# Side-chain preferences at a nanobody interface with a DUF3572 domain-containing protein

Target, a DUF3572 domain-containing protein from Alphaproteobacteria: MLRDRPARMTETEAETLAVRALAFIAGEPEELGQFLALTGIGPESIRAAAGEPAFLVGVLEYMLSNEPLLIAFAAREAIRPTMIAAARHVLDATLPFEG

Starting nanobody (VHH): QVQLVESGGALVQPGGSLRLSCAASGFAFSLRLMRWYRQAPGKEREWVAAITSSGSRTTYEDSVKGRFTISRDDARNTVYLQMNSLKPEDTAVYYCAAPKFPGQYRRTSDDDYYHWGQGTQVTVSS

This is the structural model for those sequences.
């Protein structure tokens, strides 16, 4: 018997989730400060970076590497943590990657 | 302080193999795609290979495709370049590079957008 496959997430849905993940991080100044320090992004660059799909992949990767944050965000969004991994996969697979 | 340290460069005969390492510190390595570049004497630095932050995608400059393999070990904050079937035209100083912003998938010619290592010399000669 074949297992049902999860519904395929679109690029737009993945980008939206990543933007919401960034907003979740930014809702707490200490969490945002830690994110900026760990990623090496200055506060003056975050607005421009937030408009870049490749940066949004980085936001999801940060969240996936930080289990307490991942669990809190997934609970807030009422989704399974695997949906965040799916979003990262969708964005990573669709970005131009010339190297 | 961001630091990238390449090692493993050596003198090798044509057809030989080398494995380069680049040890990274001072930034969130797991959030960075990593690249190798090389620079032969009198030439501009050229891109060689890249690997995404997840390791799921790799790309190579045409002349090294099939001979070189880029990989990463996030537990050791290290990116590697396995170089097989080496040719004299592979002679160069090899550099690893990390973009200053995570998720920077597109290359730019502006060197100020990257952190660079000091390089390791690879010489392929009879």
């Amino acid at each position: 018997m074949l297992r049902d496959r999860p519904a395929r997430m679109t690029e737009t849905e993945a980008e939206t989730l990543a933007v919401r993940a960034l907003a979740f991080i930014a809702g707490e100044p200490e969490e945002l400060g830690q994110f900026l320090a760990l990623t090496g992004i200055g506060p003056e660059s975050i607005r421009a970076a937030a408009g870049e799909p490749a940066f949004l992949v980085g936001v999801l990767e940060y969240m996936l590497s930080n289990e307490p944050l991942l669990i809190a965000f997934a609970a807030r969004e009422a989704i399974r943590p695997t949906m965040i991994a799916a979003a990262r996969h969708v964005l990573d697979a669709t970005l131009p990657f010339e190297g | 302080q961001v630091q990238l340290v390449e090692s493993g460069g050596a003198l090798v005969q044509p057809g030989g193999s080398l494995r380069l390492s680049c040890a990274a510190s001072g930034f969130a390595f797991s959030l960075r795609l990593m690249r190798w570049y090389r620079q032969a004497p009198g030439k501009e630095r050229e891109w060689v290979a890249a690997i995404t932050s997840s390791g799921s995608r790799t790309t190579y400059e045409d002349s090294v495709k099939g001979r070189f393999t880029i990989s990463r070990d996030d537990a050791r904050n290290t990116v590697y370049l396995q170089m097989n079937s080496l040719k004299p035209e592979d002679t160069a100083v090899y550099y690893c590079a990390a973009p200053k912003f995570p998720g920077q998938y597109r290359r730019t010619s502006d060197d100020d957008y990257y952190h660079w290592g000091q390089g390791t010399q690879v010489t392929v000669s009879s």

The site combined a helical surface with the target's C-terminal tail, L95 to G99. Binder L33, A50, T52, R57 and T59 initially surrounded target F97, while binder R35, R57 and R107 hydrogen-bonded to the tail's backbone. Binder L31, S53 and Y105 reached the helices. Numbering is sequential along each chain and follows no antibody scheme.

All structures, and all judgments of whether a mutation strengthened, weakened or preserved binding, were computed rather than measured. Each mutant was built on the current lead, the best design at that point.

## The binding loops and their flanks

The A28→V + Y105→I mutant was set against the starting design, and its predicted binding was inferior. Binder A28 in CDR1 had no stable contact, whereas Y105 in CDR3 lay against target A54 and L95 and hydrogen-bonded to D92. The mutant could not be placed reliably on the target. Loss of the tyrosine's ring and hydroxyl is a plausible cause, although the two mutations were not separated.

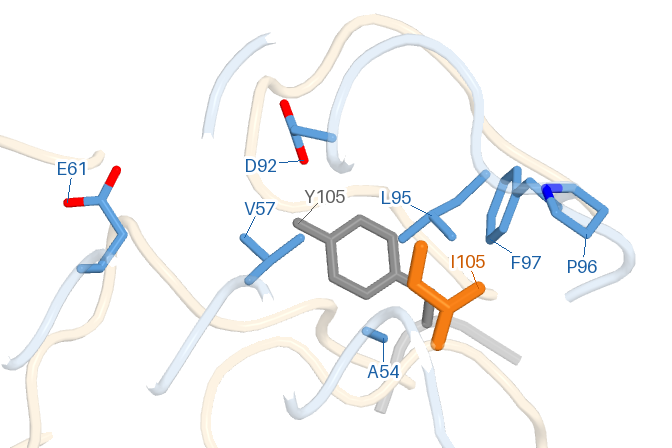
Y105→I near target A54, D92, L95 and F97, with the old side chain in gray, the new one in orange and target residues in blue. The close-ups each come from a single predicted structure, whose polar contacts are dashed; only those that persist from model to model count as bonds in the text.

As a result of T58→F in CDR2, predicted affinity was neither gained nor lost. Both side chains only grazed target F97, so the added ring found little to do. Elsewhere, binder Y105 gained packing against target V57, and binder L31 lost contact with target E61. The starting design was retained.

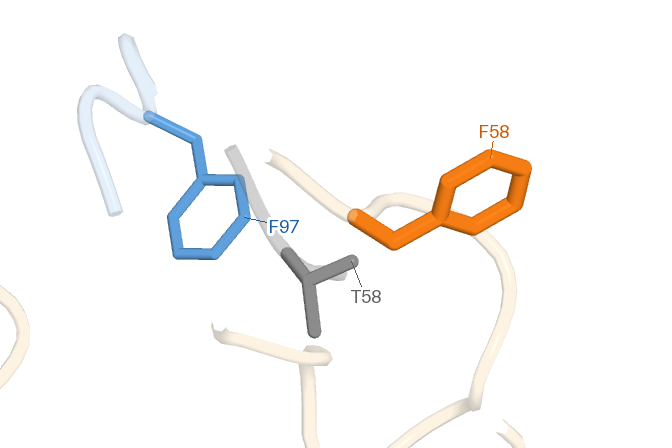
T58→F beside target F97.

Relative to the starting design, R32→H in CDR1 seemed to favor complex formation in the model, and this mutant became the current lead. Neither residue touched the target consistently, so direct contacts do not explain the gain. Binder T59 newly packed against target E98 and G99, which may reflect an indirect effect on how the tail was seated.

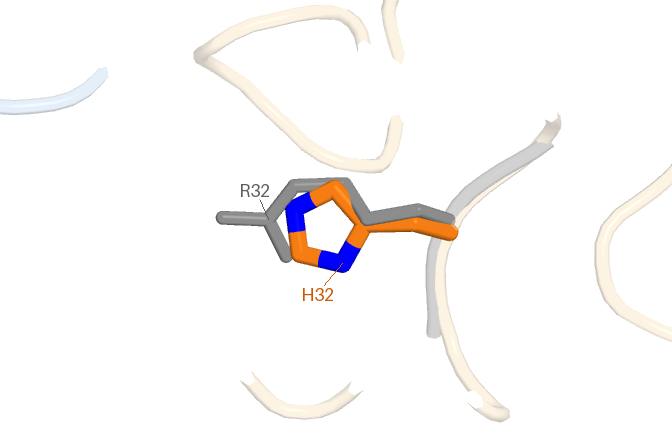
R32→H, with the old binder laid onto the new pose and no target residue close enough to be drawn.

## CDR3 between the helices and the tail

When S30→R + P102→I was introduced into the current lead, predicted binding declined. In CDR1, a backbone hydrogen bond from S30 to target R88 gave way to R30 bonding and packing with target S65. In CDR3, P102 had only brushed target E61, whereas I102 rested on T39, F55 and G58. The binder shifted, gaining contacts with target L38, I41 and Y62, but its L31 left target L64 and S65 and its L33 left target F97. The new packing apparently did not repay the cost of rearrangement.

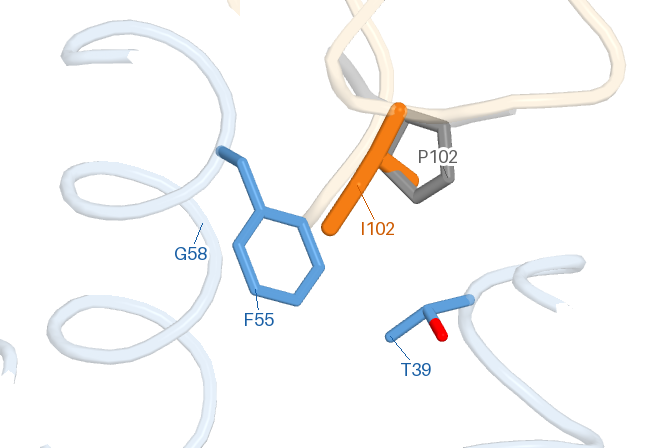
P102→I near target T39, F55 and G58, with the old binder laid onto the new pose.

With F101→M + R107→K in CDR3, binding was expected to weaken greatly, and no dependable complex emerged. Binder F101 had nestled among target F35, L38, T39, F55 and G58, while binder R107 packed against target G99 and hydrogen-bonded to its backbone. The mutations preserved hydrophobicity and charge, suggesting that the flat ring, the guanidinium group or both mattered in this pose.

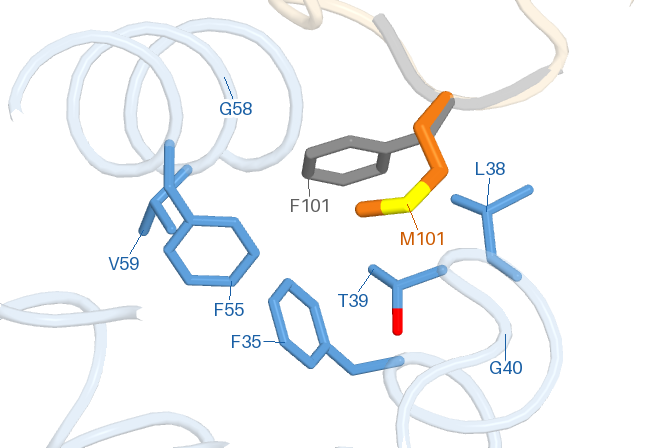
F101→M near target F35, L38, T39 and F55, with the mutant laid onto the earlier pose.

The I51→F + R107→Y mutant was compared with the current lead, and its computed binding was far inferior. Its position on the target was unresolved. Binder I51 in CDR2 had made only marginal contact with target F97, so a larger residue there might have disturbed the nanobody itself. Tyrosine at 107 may also have been unable to reproduce arginine's hold on target G99.

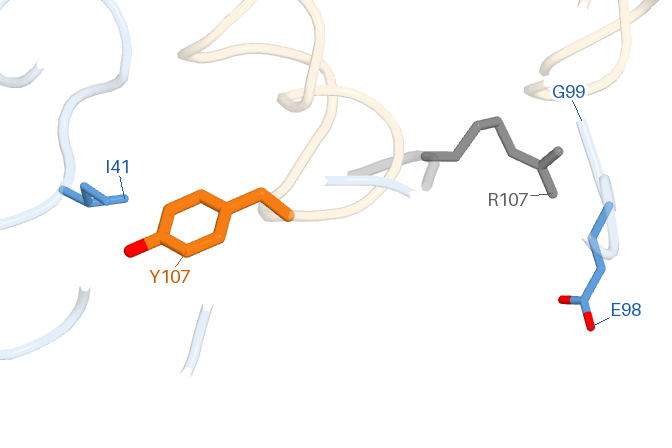
R107→Y near target I41, E98 and G99, with the mutant laid onto the earlier pose.

## Polar contacts and helix packing across the CDRs

As a result of S30→E + L31→Y + R35→S in CDR1, much predicted affinity was lost, and no credible arrangement was obtained. In the current lead, the S30 backbone bonded to target R88, binder L31 lay on target L64 and S65, and binder R35 bonded to the backbone of target G99. Serine probably could not span that last distance, but the added charge and bulk at the other positions may have contributed.

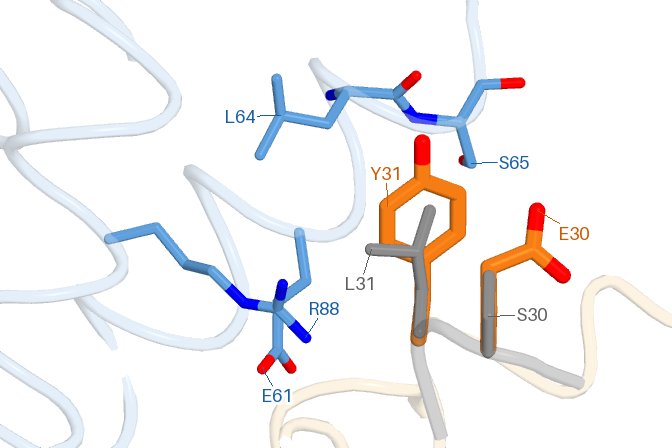
L31→Y and S30→E near target E61, L64, S65 and R88, with the mutant laid onto the earlier pose.

Relative to the current lead, P102→I alone appeared to disfavor the modelled complex. The proline had scarcely touched target E61, yet without it the binding geometry became uncertain. Because proline restricts the backbone, it may have held CDR3 in a shape that suited the neighboring F101.

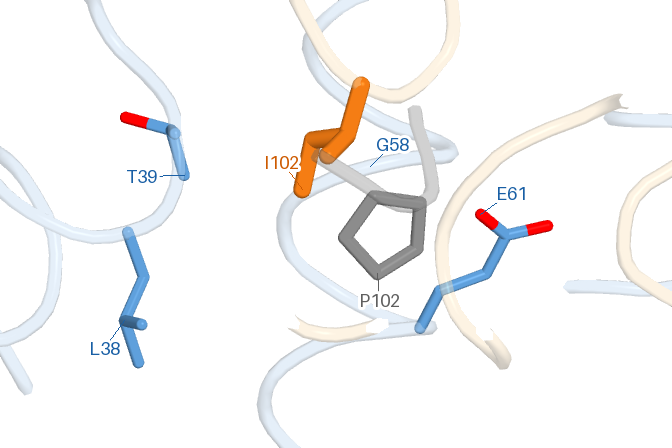
P102→I near target L38, T39, G58 and E61.

When R57→I + G103→S + R107→N was introduced, predicted binding fell sharply, leaving no well-defined complex. Binder R57 in CDR2 had bonded to the backbone of target A93 and L95 and lain against F97. In CDR3, R107 had held target G99, and G103 had skimmed target A54, G58 and E61. Replacing two long hydrogen-bond donors plausibly released the tail, although an effect of the serine could not be excluded.

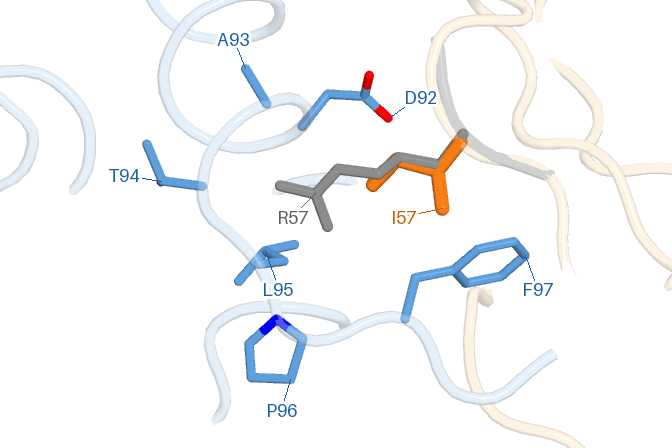
R57→I beside target residues D92 to F97, with the mutant laid onto the earlier pose.

With S53→E + Y105→F in the binder, binding was predicted to weaken severely, and the docking was unreliable. Binder S53 in CDR2 had hydrogen-bonded to target E61 and R88. In this lead, Y105 also bonded to target E61, besides packing against A54, V57 and F97. The pair removed two hydroxyl partners of that carboxylate and probably placed a repelling charge beside it.

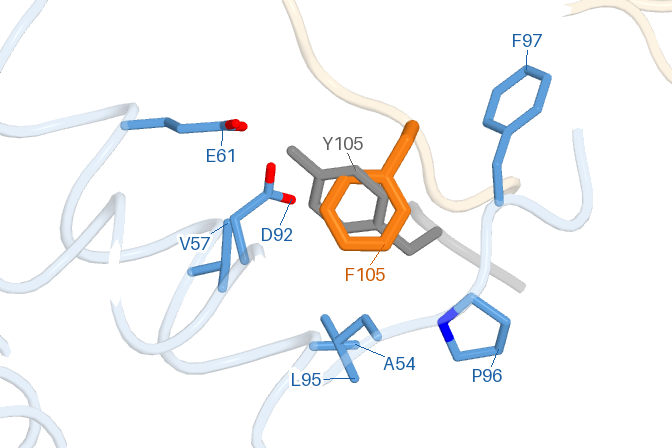
Y105→F near target A54, V57, E61 and F97.

The P102→N + G103→L mutant was set against the current lead, and its predicted binding was much poorer. No convincing pose was found. Both original CDR3 residues had touched the target only lightly, so lost contacts explain little. Altered loop shape, or crowding of the helix by leucine, is a reasonable inference.

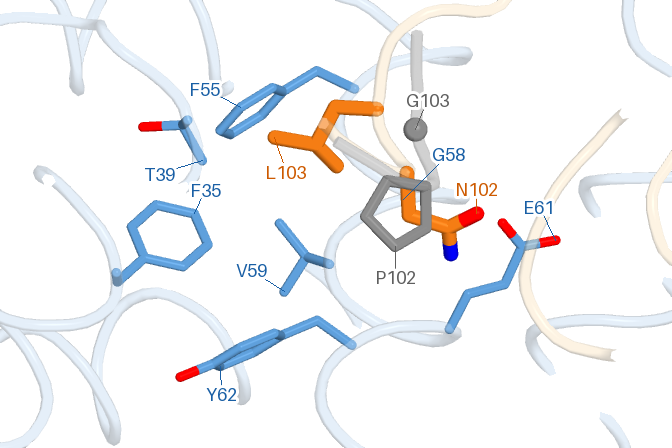
G103→L and P102→N near target F55, G58, E61 and Y62, with the mutant laid onto the earlier pose.

## The target's T39 to I41 segment and S65

As a result of S30→R + F101→R + P102→I, predicted affinity was gained, and all three mutations were carried forward. The pose shifted. Binder I102 took over target T39, F55 and G58, previously covered by F101, and formed a main-chain hydrogen bond with T39. Binder R101 lay along target G40 and I41 and made a salt bridge with E52. Binder R30 engaged target S65, and binder A28 and L31 met target L38 and Y62, respectively, while the hydrogen bonds to target R88 were lost.

Only F101→R distinguished this mutant from the unfavorable S30→R + P102→I. In that background, arginine probably helped by leaving the hydrophobic patch to isoleucine while finding a charged partner of its own.

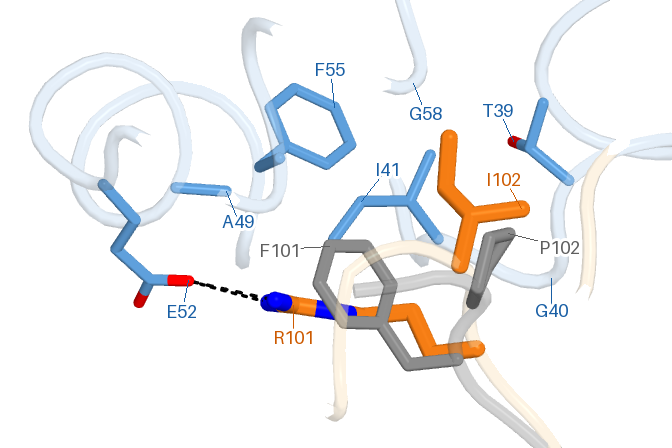
F101→R and P102→I near target T39, I41, E52 and F55, with the old binder laid onto the new pose.

Relative to the new lead, R30→K + R35→N + G103→A seemed to disfavor complex formation in the prediction. Binder K30 still engaged target S65, bonding to its backbone, and binder A103 made only glancing contacts. Binder N35 touched target G99 without arginine's hydrogen bond, and G99 also lost its packing with framework W47 and its bond from R107. A looser tail may have outweighed the new contacts, including those between binder Y105 and target D92.

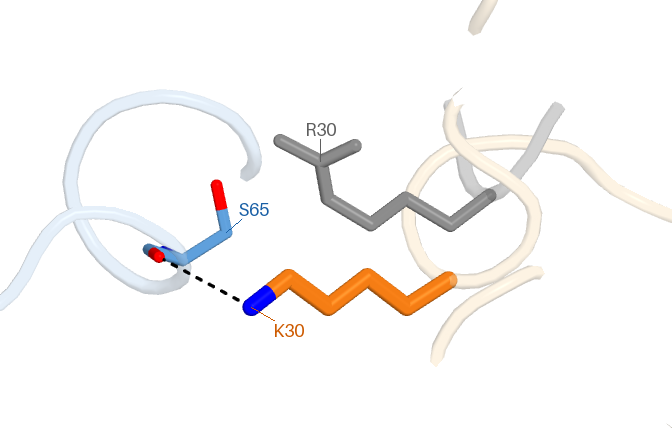
R30→K beside target S65.

## The F97 cradle and the surface around T39

When T52→S + R57→L was introduced into CDR2, modelled binding declined steeply. Both new residues still packed against target F97. Leucine, however, could supply neither arginine's hydrogen bonds to the backbone of target D92 and L95 nor its salt bridge with D92. Those losses suggest that hydrophobic contact alone was insufficient here, though T52→S was not assessed separately.

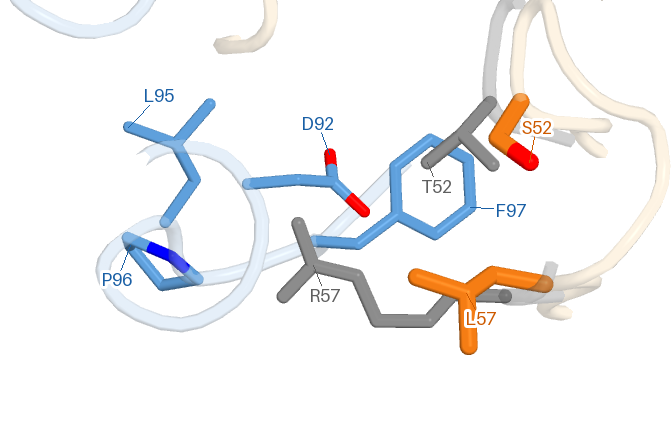
R57→L and T52→S near target D92, L95, P96 and F97.

With K100→T in CDR3, binding was expected to stay about the same, and the mutation was not kept. Lysine and threonine both lay at the fringe of target T39 and G40. Neither length nor positive charge appeared important at this position.

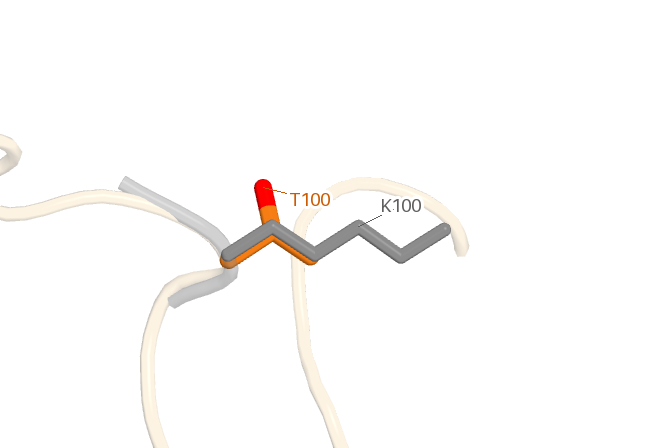
K100→T, with no target residue close enough to be drawn.

The R30→Y + L33→I mutant was set against the current lead, proved superior in predicted binding, and replaced it. Both CDR1 positions kept their partners: Y30 bonded and packed with target S65, and I33 lay against target F97. Binder Y105 gained a hydrogen bond to target D92, and binder R107 one to the backbone of target E98, while binder R57 lost packing with target L95. Subtle reseating of the tail may account for the gain, which could not be assigned to either mutation.

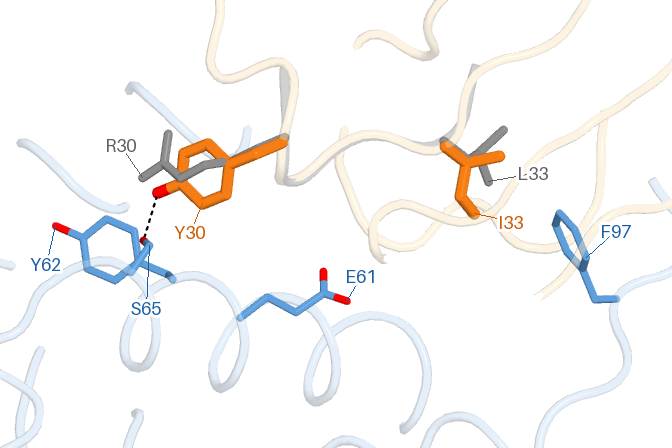
R30→Y and L33→I near target E61, Y62, S65 and F97.

As a result of R101→H in CDR3, predicted affinity was lost, and arginine was retained. Histidine still touched target I41 and bonded to the backbone of G40, but the salt bridge with target E52 disappeared. So did the main-chain bond between binder I102 and target T39. The shorter, mostly neutral side chain presumably anchored this stretch of the loop less well.

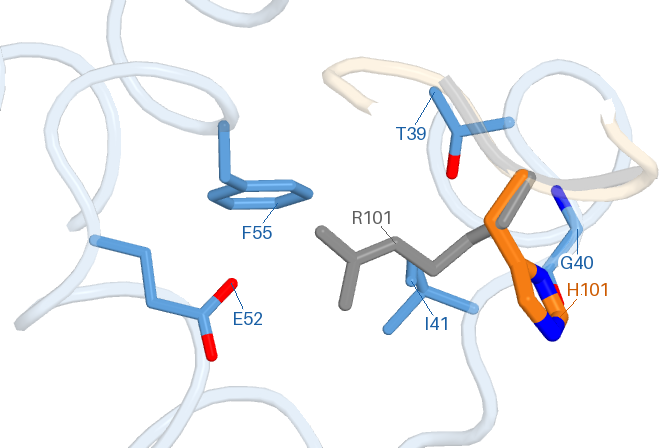
R101→H near target T39, G40, I41, E52 and F55.

Relative to the current lead, H32→F in CDR1 seemed to favor the computed complex and was adopted. Histidine had only brushed target L38, whereas phenylalanine packed against T39. A nonpolar ring probably suited this surface better, being cheaper to remove from water and able to cover the threonine's methyl group.

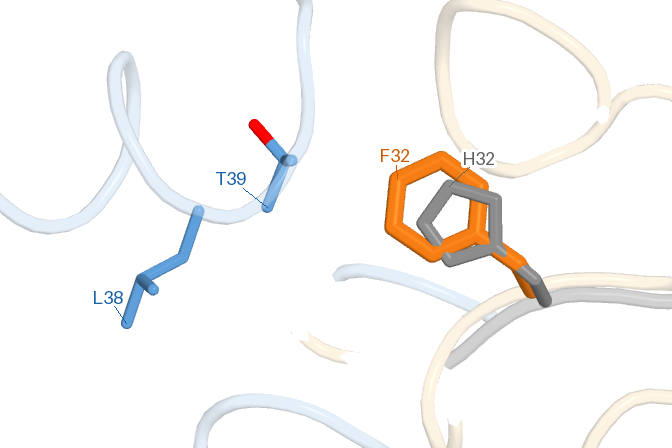
H32→F beside target L38 and T39.

## The interface as a whole

The best design carried S30→Y + R32→F + L33→I + F101→R + P102→I relative to the start. Its predicted binding was far better, and its interface was modelled with confidence.

Final sequence: QVQLVESGGALVQPGGSLRLSCAASGFAFYLFIMRWYRQAPGKEREWVAAITSSGSRTTYEDSVKGRFTISRDDARNTVYLQMNSLKPEDTAVYYCAAPKRIGQYRRTSDDDYYHWGQGTQVTVSS

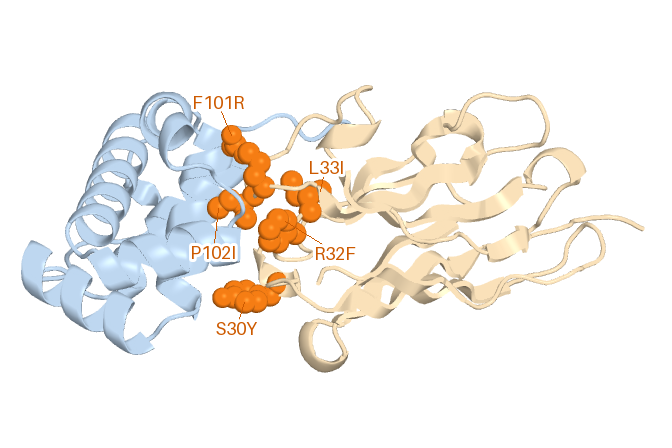
The final complex, with the target in pale blue, the binder in pale orange and side chains that differ from the start as orange spheres.

The predictions favored a binder that held both the tail and the helical surface. At the tail, binder I33, A50, T52, R57, T59 and Y105 enclosed target F97, and arginines at binder positions 35, 57 and 107 supplied hydrogen bonds to the backbone. Hydroxyl-bearing S53 and Y105 met target E61 and D92, respectively. Every mutant that replaced one of these five polar residues fared worse, although each also carried other mutations.

On the helical surface and adjoining loop, the favored combination was a long cationic residue at binder position 101, reaching target E52, and a branched hydrophobic residue at 102, covering target T39, F55 and G58. Phenylalanine was preferred at binder position 32, as was tyrosine at 30 together with isoleucine at 33. Positions 58 and 100 each tolerated the one substitution tried, without benefit. The predictions argued against combinations that shortened the tail-binding arginines, put an acid beside target E61 or enlarged binder G103, and against introducing isoleucine at 102 without arginine at 101.